User: A phenylalanine on a helix of coatomer subunit zeta sits ringed by side chains of my minibinder. What holds the two proteins together?

Target: MDFDTDPTSLYSVKGIVILDQDGNRIIAKYFDKSVFGSVKEQKAFEKNLFSKTSRNSTSDIVLLDGVTCLYRSNVDLHFYVLGSSRENELILEALLTCLYDAISTVLRKQVEKKTLIDAMDTAMLIIDEICDEGIILETDSQAVVQRCNLKGDDISFSDQTFSQVGQTFIGAAREQLKWSLLK

Starting binder: SLTEELIKQAKEFVEYANQILKETDDEDVREKVEKIVREVAVFLLRNAPTPELRRRLRRIFKSR

Structure prediction before any mutation:
């Protein structure tokens, strides 16, 4: 799922924003403090974002102040994924689709402001499962929903088990790096 | 500890990957390396059992 050739491309996402029908913030997570360092700057960007997208089709892509913005709307909600102008737009679209579909599943397809606010805790869990500080963790919406719905039936790793499994995984990956140098 | 060894190995892995990326002009090699690094980062961050460990791992991949 990765088209970038630079390790720093892990920071594909500058933000995830959900606005209501009037452009007011419902959820906002910004991951790039150099661009979105203050609430004032965030709110100004959101106002501009809403004004440029609210009268258009239900989904599109726009470039705003050097930020690539993909969005999808339904009824009284506007979902935005923000990336740099250098990002692969296909990856950002996969993120937006995953976010929208995961939310839609949890809200039983009633993707509306009232329903979202009633399920705010779950919506925030979904966002955290998809993206960690600008790093995309998952683009399969069913996998996201499944992990968010686990309520003690599945066991996460202990610190010790995670460290052992992680070391094994890194070891295999290091061998793959070694072999990547062969033609 | 096992956790500190994991952190050490993650750092060494990133350094090795960055060295390959610095030295190669082959775009196919670069693409493979980027994919492998992303797979490791995603696996570790997705499965980190505590917020503190997740932050330590994220810092390794973010600062490199």
């Amino acid at each position: 799922m990765d088209f970038d050739t630079d390790p720093t491309s892990l920071y594909s996402v500058k933000g995830i924003v959900i606005l209501d029908q009037d452009g007011n913030r419902i959820i906002a997570k910004y991951f790039d403090k150099s661009v979105f360092g203050s609430v004032k700057e965030q709110k100004a960007f959101e106002k501009n974002l809403f004004s440029k997208t609210s009268r258009n089709s239900t989904s599109d892509i726009v470039l705003l102040d050097g930020v690539t913005c993909l969005y999808r709307s339904n009824v009284d909600l506007h979902f935005y994924v923000l990336g740099s102008s250098r990002e692969n737009e296909l990856i950002l679209e996969a993120l937006l689709t995953c976010l929208y579909d995961a939310i839609s599943t949890v809200l039983r397809k009633q993707v509306e402001k009232k329903t979202l606010i009633d399920a705010m805790d779950t919506a925030m869990l979904i966002i955290d499962e998809i993206c960690d500080e600008g790093i995309i963790l998952e683009t399969d919406s069913q996998a996201v929903v499944q992990r968010c719905n686990l309520k003690g039936d599945d066991i996460s790793f202990s610190d010790q088990t995670f460290s052992q499994v992680g070391q094994t995984f890194i070891g295999a990956a290091r061998e793959q790096l070694k072999w990547s140098l062969l033609k | 500890s096992l956790t500190e060894e994991l952190i050490k190995q993650a750092k060494e892995f990133v350094e090795y990957a960055n060295q390959i990326l610095k030295e190669t002009d082959d775009e196919d090699v670069r693409e493979k390396v980027e994919k492998i690094v992303r797979e490791v980062a995603v696996f570790l961050l997705r499965n980190a059992p505590t917020p503190e460990l997740r932050r330590r791992l994220r810092r390794i991949f973010k600062s490199r």

Advisor: Nothing here is measured in a lab; every structure and outcome is a computed prediction. That residue is the target's Phe162. Binder helices 1 and 2 lie along its helix, while helices 2 and 3 reach a target loop running from Asp132 to Glu138.

User: What happens with histidine in place of the binder's Leu6 and tyrosine in place of its Phe43?

Advisor: Leu6 rests on target Phe162, Ser163, Gly166 and Gln167, and Phe43 on Val165 and Phe169. Predicted binding is far weaker, with no reliable placement of the binder. Polar groups probably suit these nonpolar contacts poorly, though either mutation could be responsible.

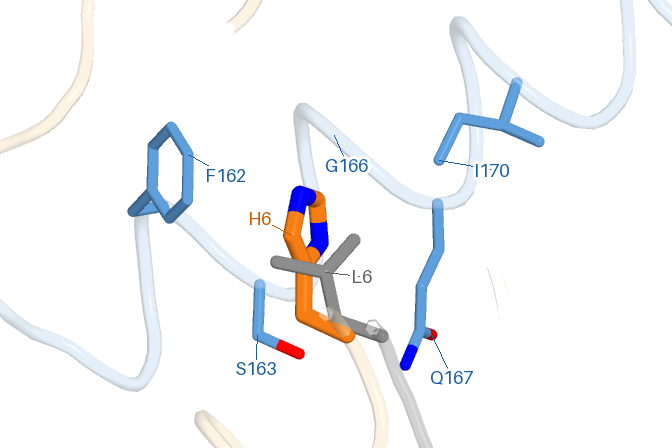
Histidine (orange) in place of binder Leu6 (gray), with target residues including Phe162 and Gln167 in blue. Each close-up shows one of several predicted models, with close polar atoms joined by dashes; the text counts only contacts that most of the models share.

User: How about aspartate in place of Glu31, phenylalanine in place of Leu45, glutamate in place of Arg58 and arginine in place of Lys62?

Advisor: Glu31 has no steady partner. Leu45 touches target Ile135 and Leu137, Arg58 forms a salt bridge with Asp132, and Lys62 contacts Tyr11. This mutant is predicted to bind worse. Phe45 misses target Leu137, Arg62 lacks the backbone hydrogen bond to Tyr11, and Glu58 puts negative charge beside Asp132. Repulsion is one plausible cause.

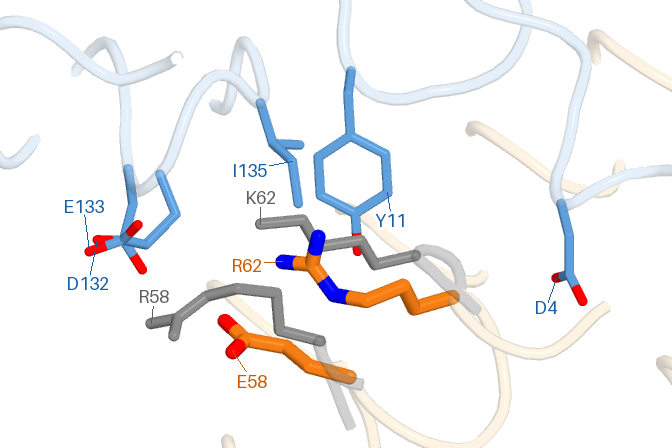
Arginine in place of Lys62 and glutamate in place of Arg58, with target Tyr11, Asp132 and Glu133.

User: And serine in place of Gln9, with aspartate in place of Asn18?

Advisor: Gln9 hydrogen-bonds to target Gln167 and touches Ile170; Asn18 makes no lasting contact. Predicted binding is about the same. Ser9 keeps only the Ile170 contact, suggesting the hydrogen bond adds little.

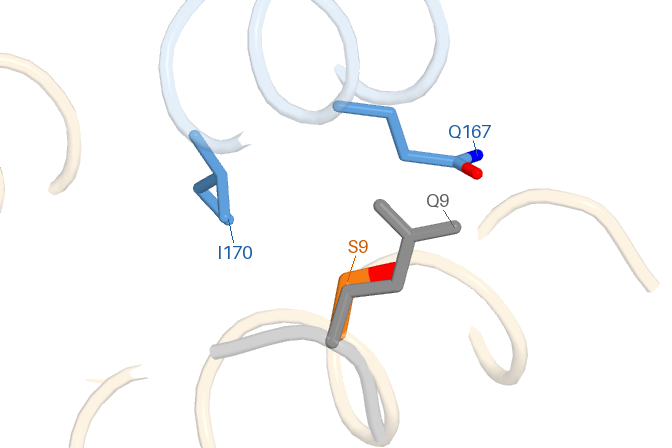
Serine in place of Gln9, with target Gln167 and Ile170.

User: What about serine in place of Arg30 and arginine in place of Glu34?

Advisor: Arg30 has no regular partner, and Glu34 grazes target Pro7. The mutant comes out level in the prediction. Arg34 gains a salt bridge to target Asp6, perhaps too exposed to water to matter.

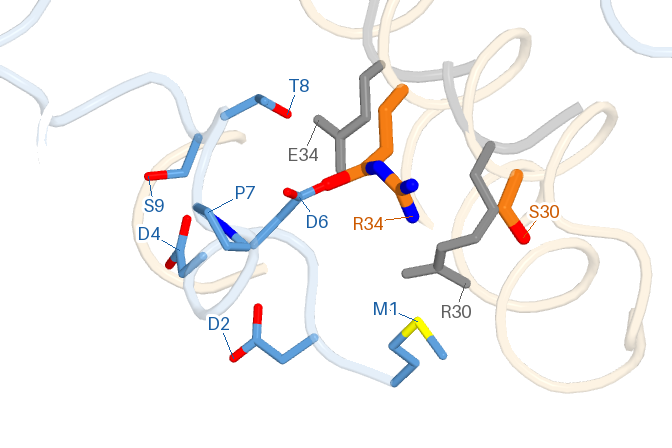
Arginine in place of Glu34 and serine in place of Arg30, with target Asp6 and Pro7.

User: Tyrosine in place of Arg38 and leucine in place of Pro49?

Advisor: Arg38 lies against target Leu10, and Pro49, in a binder loop, against Asp159 and Phe162. Predicted binding hardly changes. Tyr38 keeps target Leu10 while Leu49 shifts to Lys151 and Ser158, apparently an even trade.

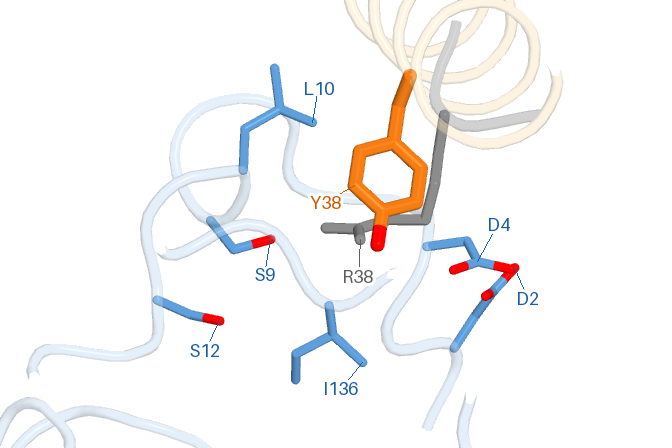
Tyrosine in place of Arg38, with target Leu10 and Ile136.

User: What of isoleucine in place of Tyr16, phenylalanine in place of Val40, tyrosine in place of Phe43 and methionine in place of Leu45?

Advisor: Tyr16 covers target Arg174 and Leu177, Val40 and Phe43 share Phe169, and Leu45 meets Ile135 and Leu137. This mutant falls far behind in the prediction, with no dependable bound arrangement. Tyr43 recurs from the first mutant, making it a suspect, but crowding by Phe40 is also possible.

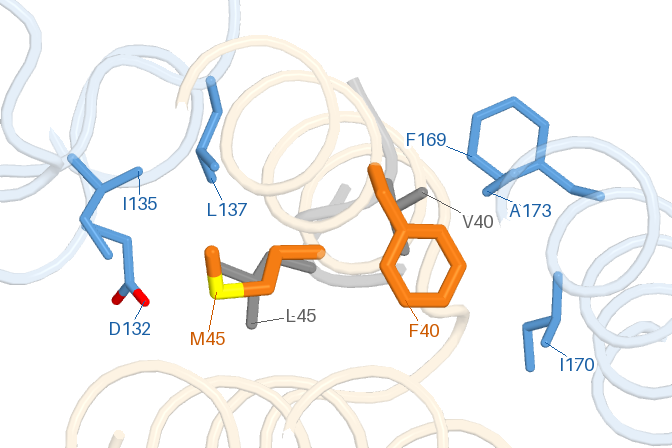
Phenylalanine in place of Val40 and methionine in place of Leu45, with target Ile135, Leu137 and Phe169.

User: And isoleucine in place of Thr3, with arginine in place of Lys62?

Advisor: Thr3 hydrogen-bonds to target Ser163, and Lys62 has a backbone hydrogen bond to Tyr11. Predicted binding is stronger, so this replaces the start as the best design so far. Ile3 leans on target Asp159, Arg62 stays against Tyr11, and binder Leu2 now makes a backbone hydrogen bond to Ser163. Helix 1 may sit more snugly, though neither mutation is isolated.

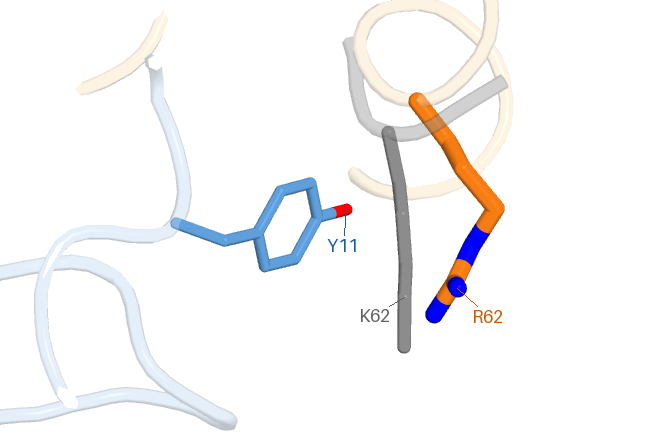
Arginine in place of Lys62, with target Tyr11.

User: On that design, what about isoleucine in place of Phe43 and tyrosine in place of Arg58?

Advisor: Phe43 sits on target Val165 and Phe169, while Arg58 pairs with Asp132 and contacts Tyr11 and Glu133. The mutant is predicted to bind far more weakly, and its position is uncertain. Losing the aromatic ring, the salt bridge or both could explain it.

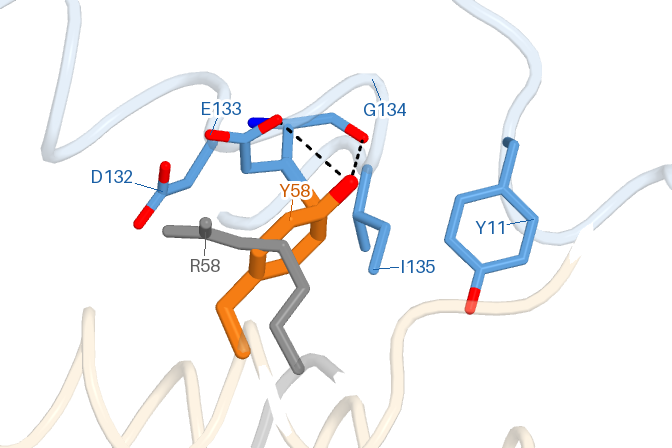
Tyrosine in place of Arg58, with target Tyr11, Asp132 and Glu133.

User: Glutamate in place of Arg46 and tyrosine in place of Pro49?

Advisor: Arg46 bonds to the backbone of target Leu137 and pairs with Glu138, despite nearby Arg147; Pro49 touches Phe162. Predicted binding is much weaker, leaving no trustworthy contacts. Glu46 may repel target Glu138, or the bulky tyrosine may disturb the binder's loop.

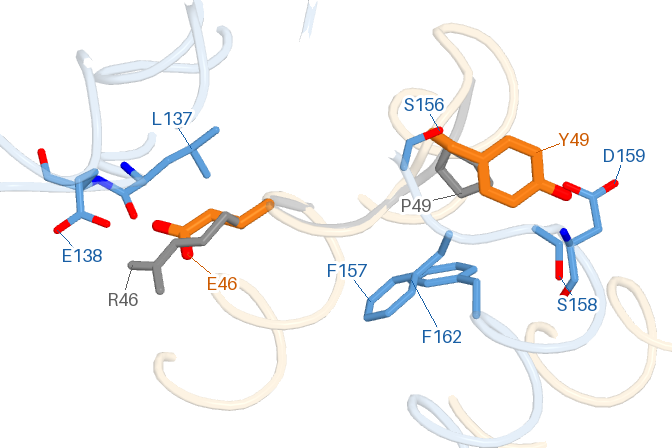
Tyrosine in place of Pro49 and glutamate in place of Arg46, overlaid on the earlier design's pose, with target Glu138 and Phe162.

User: How about serine in place of Gln9 and histidine in place of Arg38?

Advisor: Gln9 contacts target Gln167 and Ile170, and Arg38 touches Leu10. This one comes out behind in the prediction. Ser9 scarcely reaches its partners, while His38 keeps target Leu10 and adds hydrogen bonds to Tyr11 and Ile136. Some packing is lost elsewhere, but the contacts don't clearly explain the result.

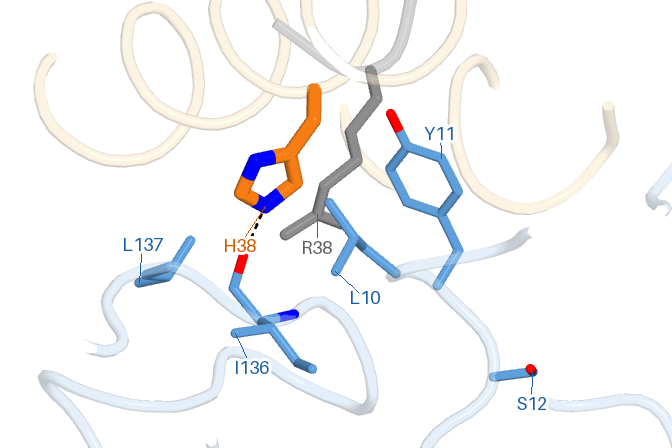
Histidine in place of Arg38, with target Leu10, Tyr11 and Ile136.

User: What about proline in place of Leu2, arginine in place of Lys22, methionine in place of Arg38 and lysine in place of Arg54?

Advisor: Leu2 contacts target Gln160 and Ser163, Arg38 touches Leu10, and Arg54 pairs with Asp132; Lys22 has no steady partner. The mutant is predicted to bind more tightly and becomes the best design so far. Pro2 and Met38 keep the old contacts, while Lys54 loses the salt bridge and approaches target Lys151, so the contacts offer little explanation. Proline may suit the start of helix 1.

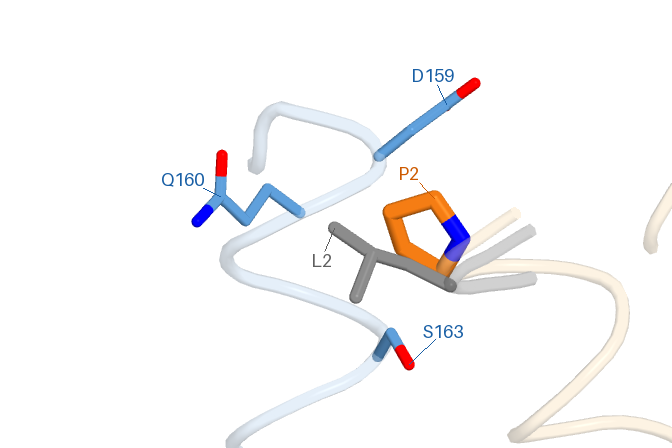
Proline in place of Leu2, with target Asp159, Gln160 and Ser163.

User: And tyrosine in place of Glu31, valine in place of Glu39, phenylalanine in place of Asn47 and tyrosine in place of Lys54?

Advisor: Glu31 lacks a stable contact. Glu39 brushes target Phe169 and Gln176, Asn47 meets Phe157 and Phe162, and Lys54 lies near Lys151. Predicted binding is far weaker. Val39 rests on target Phe169, Phe47 keeps the aromatic partners, and Tyr54 reaches Asp128 and Leu137. However, binder Leu45 loses target Ile135, and binder Arg46 loses its bond to Leu137. The added bulk may dislodge helix 2 from that loop.

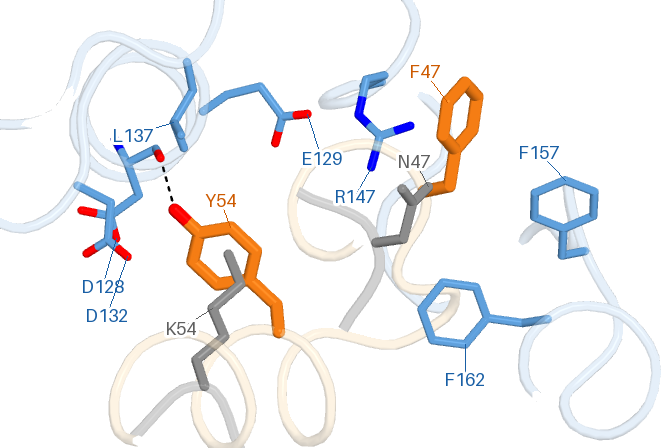
Phenylalanine in place of Asn47 and tyrosine in place of Lys54, with target Asp128, Leu137, Phe157 and Phe162.

User: Leucine in place of Ala41 and isoleucine in place of Leu53?

Advisor: Ala41 now has no steady contact, and Leu53 touches target Phe162. The mutant comes out ahead in the prediction, and both mutations are kept. Leu41 only grazes target Ile135, and Ile53 stays on Phe162. Binder Ile3 gains Phe162 as binder Leu57 leaves it, and binder Leu44 reaches target Gly166, suggesting a better fit along that helix.

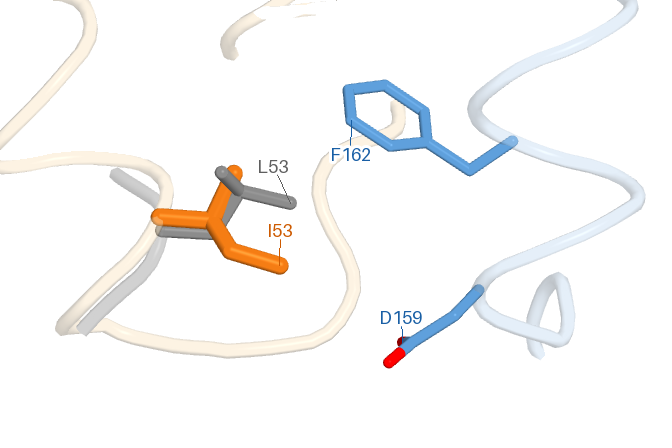
Isoleucine in place of Leu53, with target Asp159 and Phe162.

User: What of threonine in place of Val29 and lysine in place of Glu31?

Advisor: Val29 just brushes target Ser180, and Glu31 has no regular partner. Predicted binding is essentially unchanged, so neither is kept. The contacts stay the same, probably because both positions are peripheral.

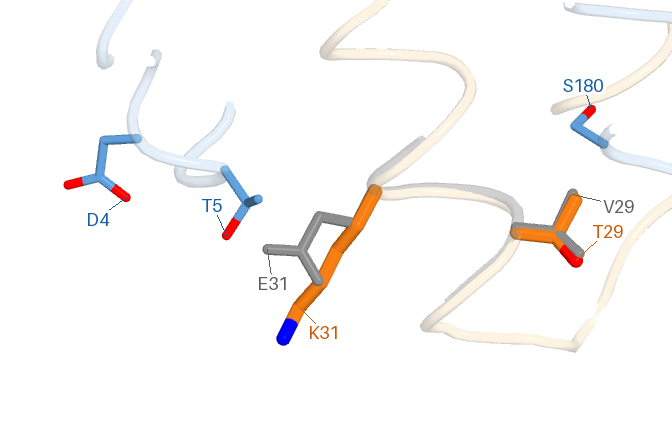
Threonine in place of Val29 and lysine in place of Glu31, with target Asp4, Thr5 and Ser180.

User: And alanine in place of Glu31, with lysine in place of Arg62?

Advisor: Glu31 remains unpartnered, while Arg62 hydrogen-bonds to target Tyr11 and the Glu133 backbone. In the prediction, this mutant roughly ties the best design so far, which stands. Lys62 loses those bonds but still lies against Tyr11, so packing may be enough there.

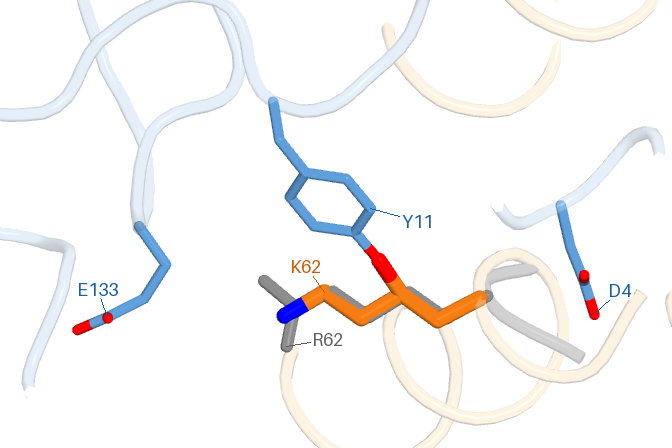
Lysine in place of Arg62, with target Tyr11 and Glu133.

User: Which design is best overall, and what does this target want?

Advisor: The best design is: SPIEELIKQAKEFVEYANQILRETDDEDVREKVEKIVMEVLVFLLRNAPTPEIKRRLRRIFRSR

It is predicted to bind far better than the start, and carries Pro2, Ile3, Arg22, Met38, Leu41, Ile53, Lys54 and Arg62.

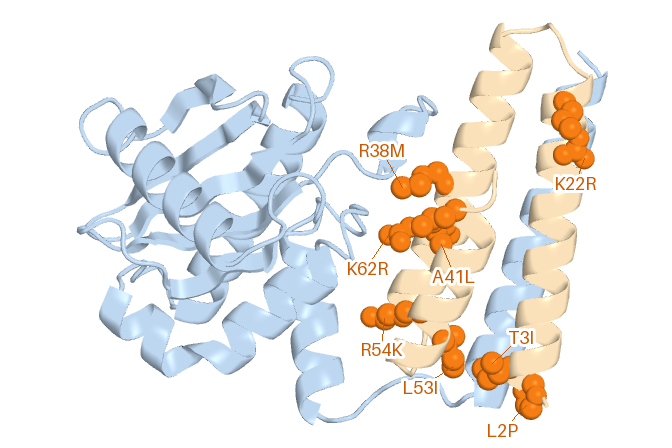
The final complex, with the target pale blue, the binder pale orange and side chains that differ from the start as orange spheres.

The predictions favor a nonpolar face along the target helix. Binder Ile3, Leu6, Leu44 and Ile53 surround target Phe162, binder Val40 and Phe43 cover Phe169, and binder Phe13, Tyr16 and Ile36 meet Leu177. At the target loop, they favor aliphatic Leu45 against Ile135 and Leu137, with positive Arg46 and Arg58 facing Glu138 and Asp132. Binder position 31 tolerates variety, and position 62 accepts lysine or arginine.

Because the mutations come in groups, individual blame is tentative. Still, the predictions argue against replacing binder Phe43, putting a polar residue at position 6, reversing the charge at 46 or 58, or adding bulky rings at 47 and 54 together.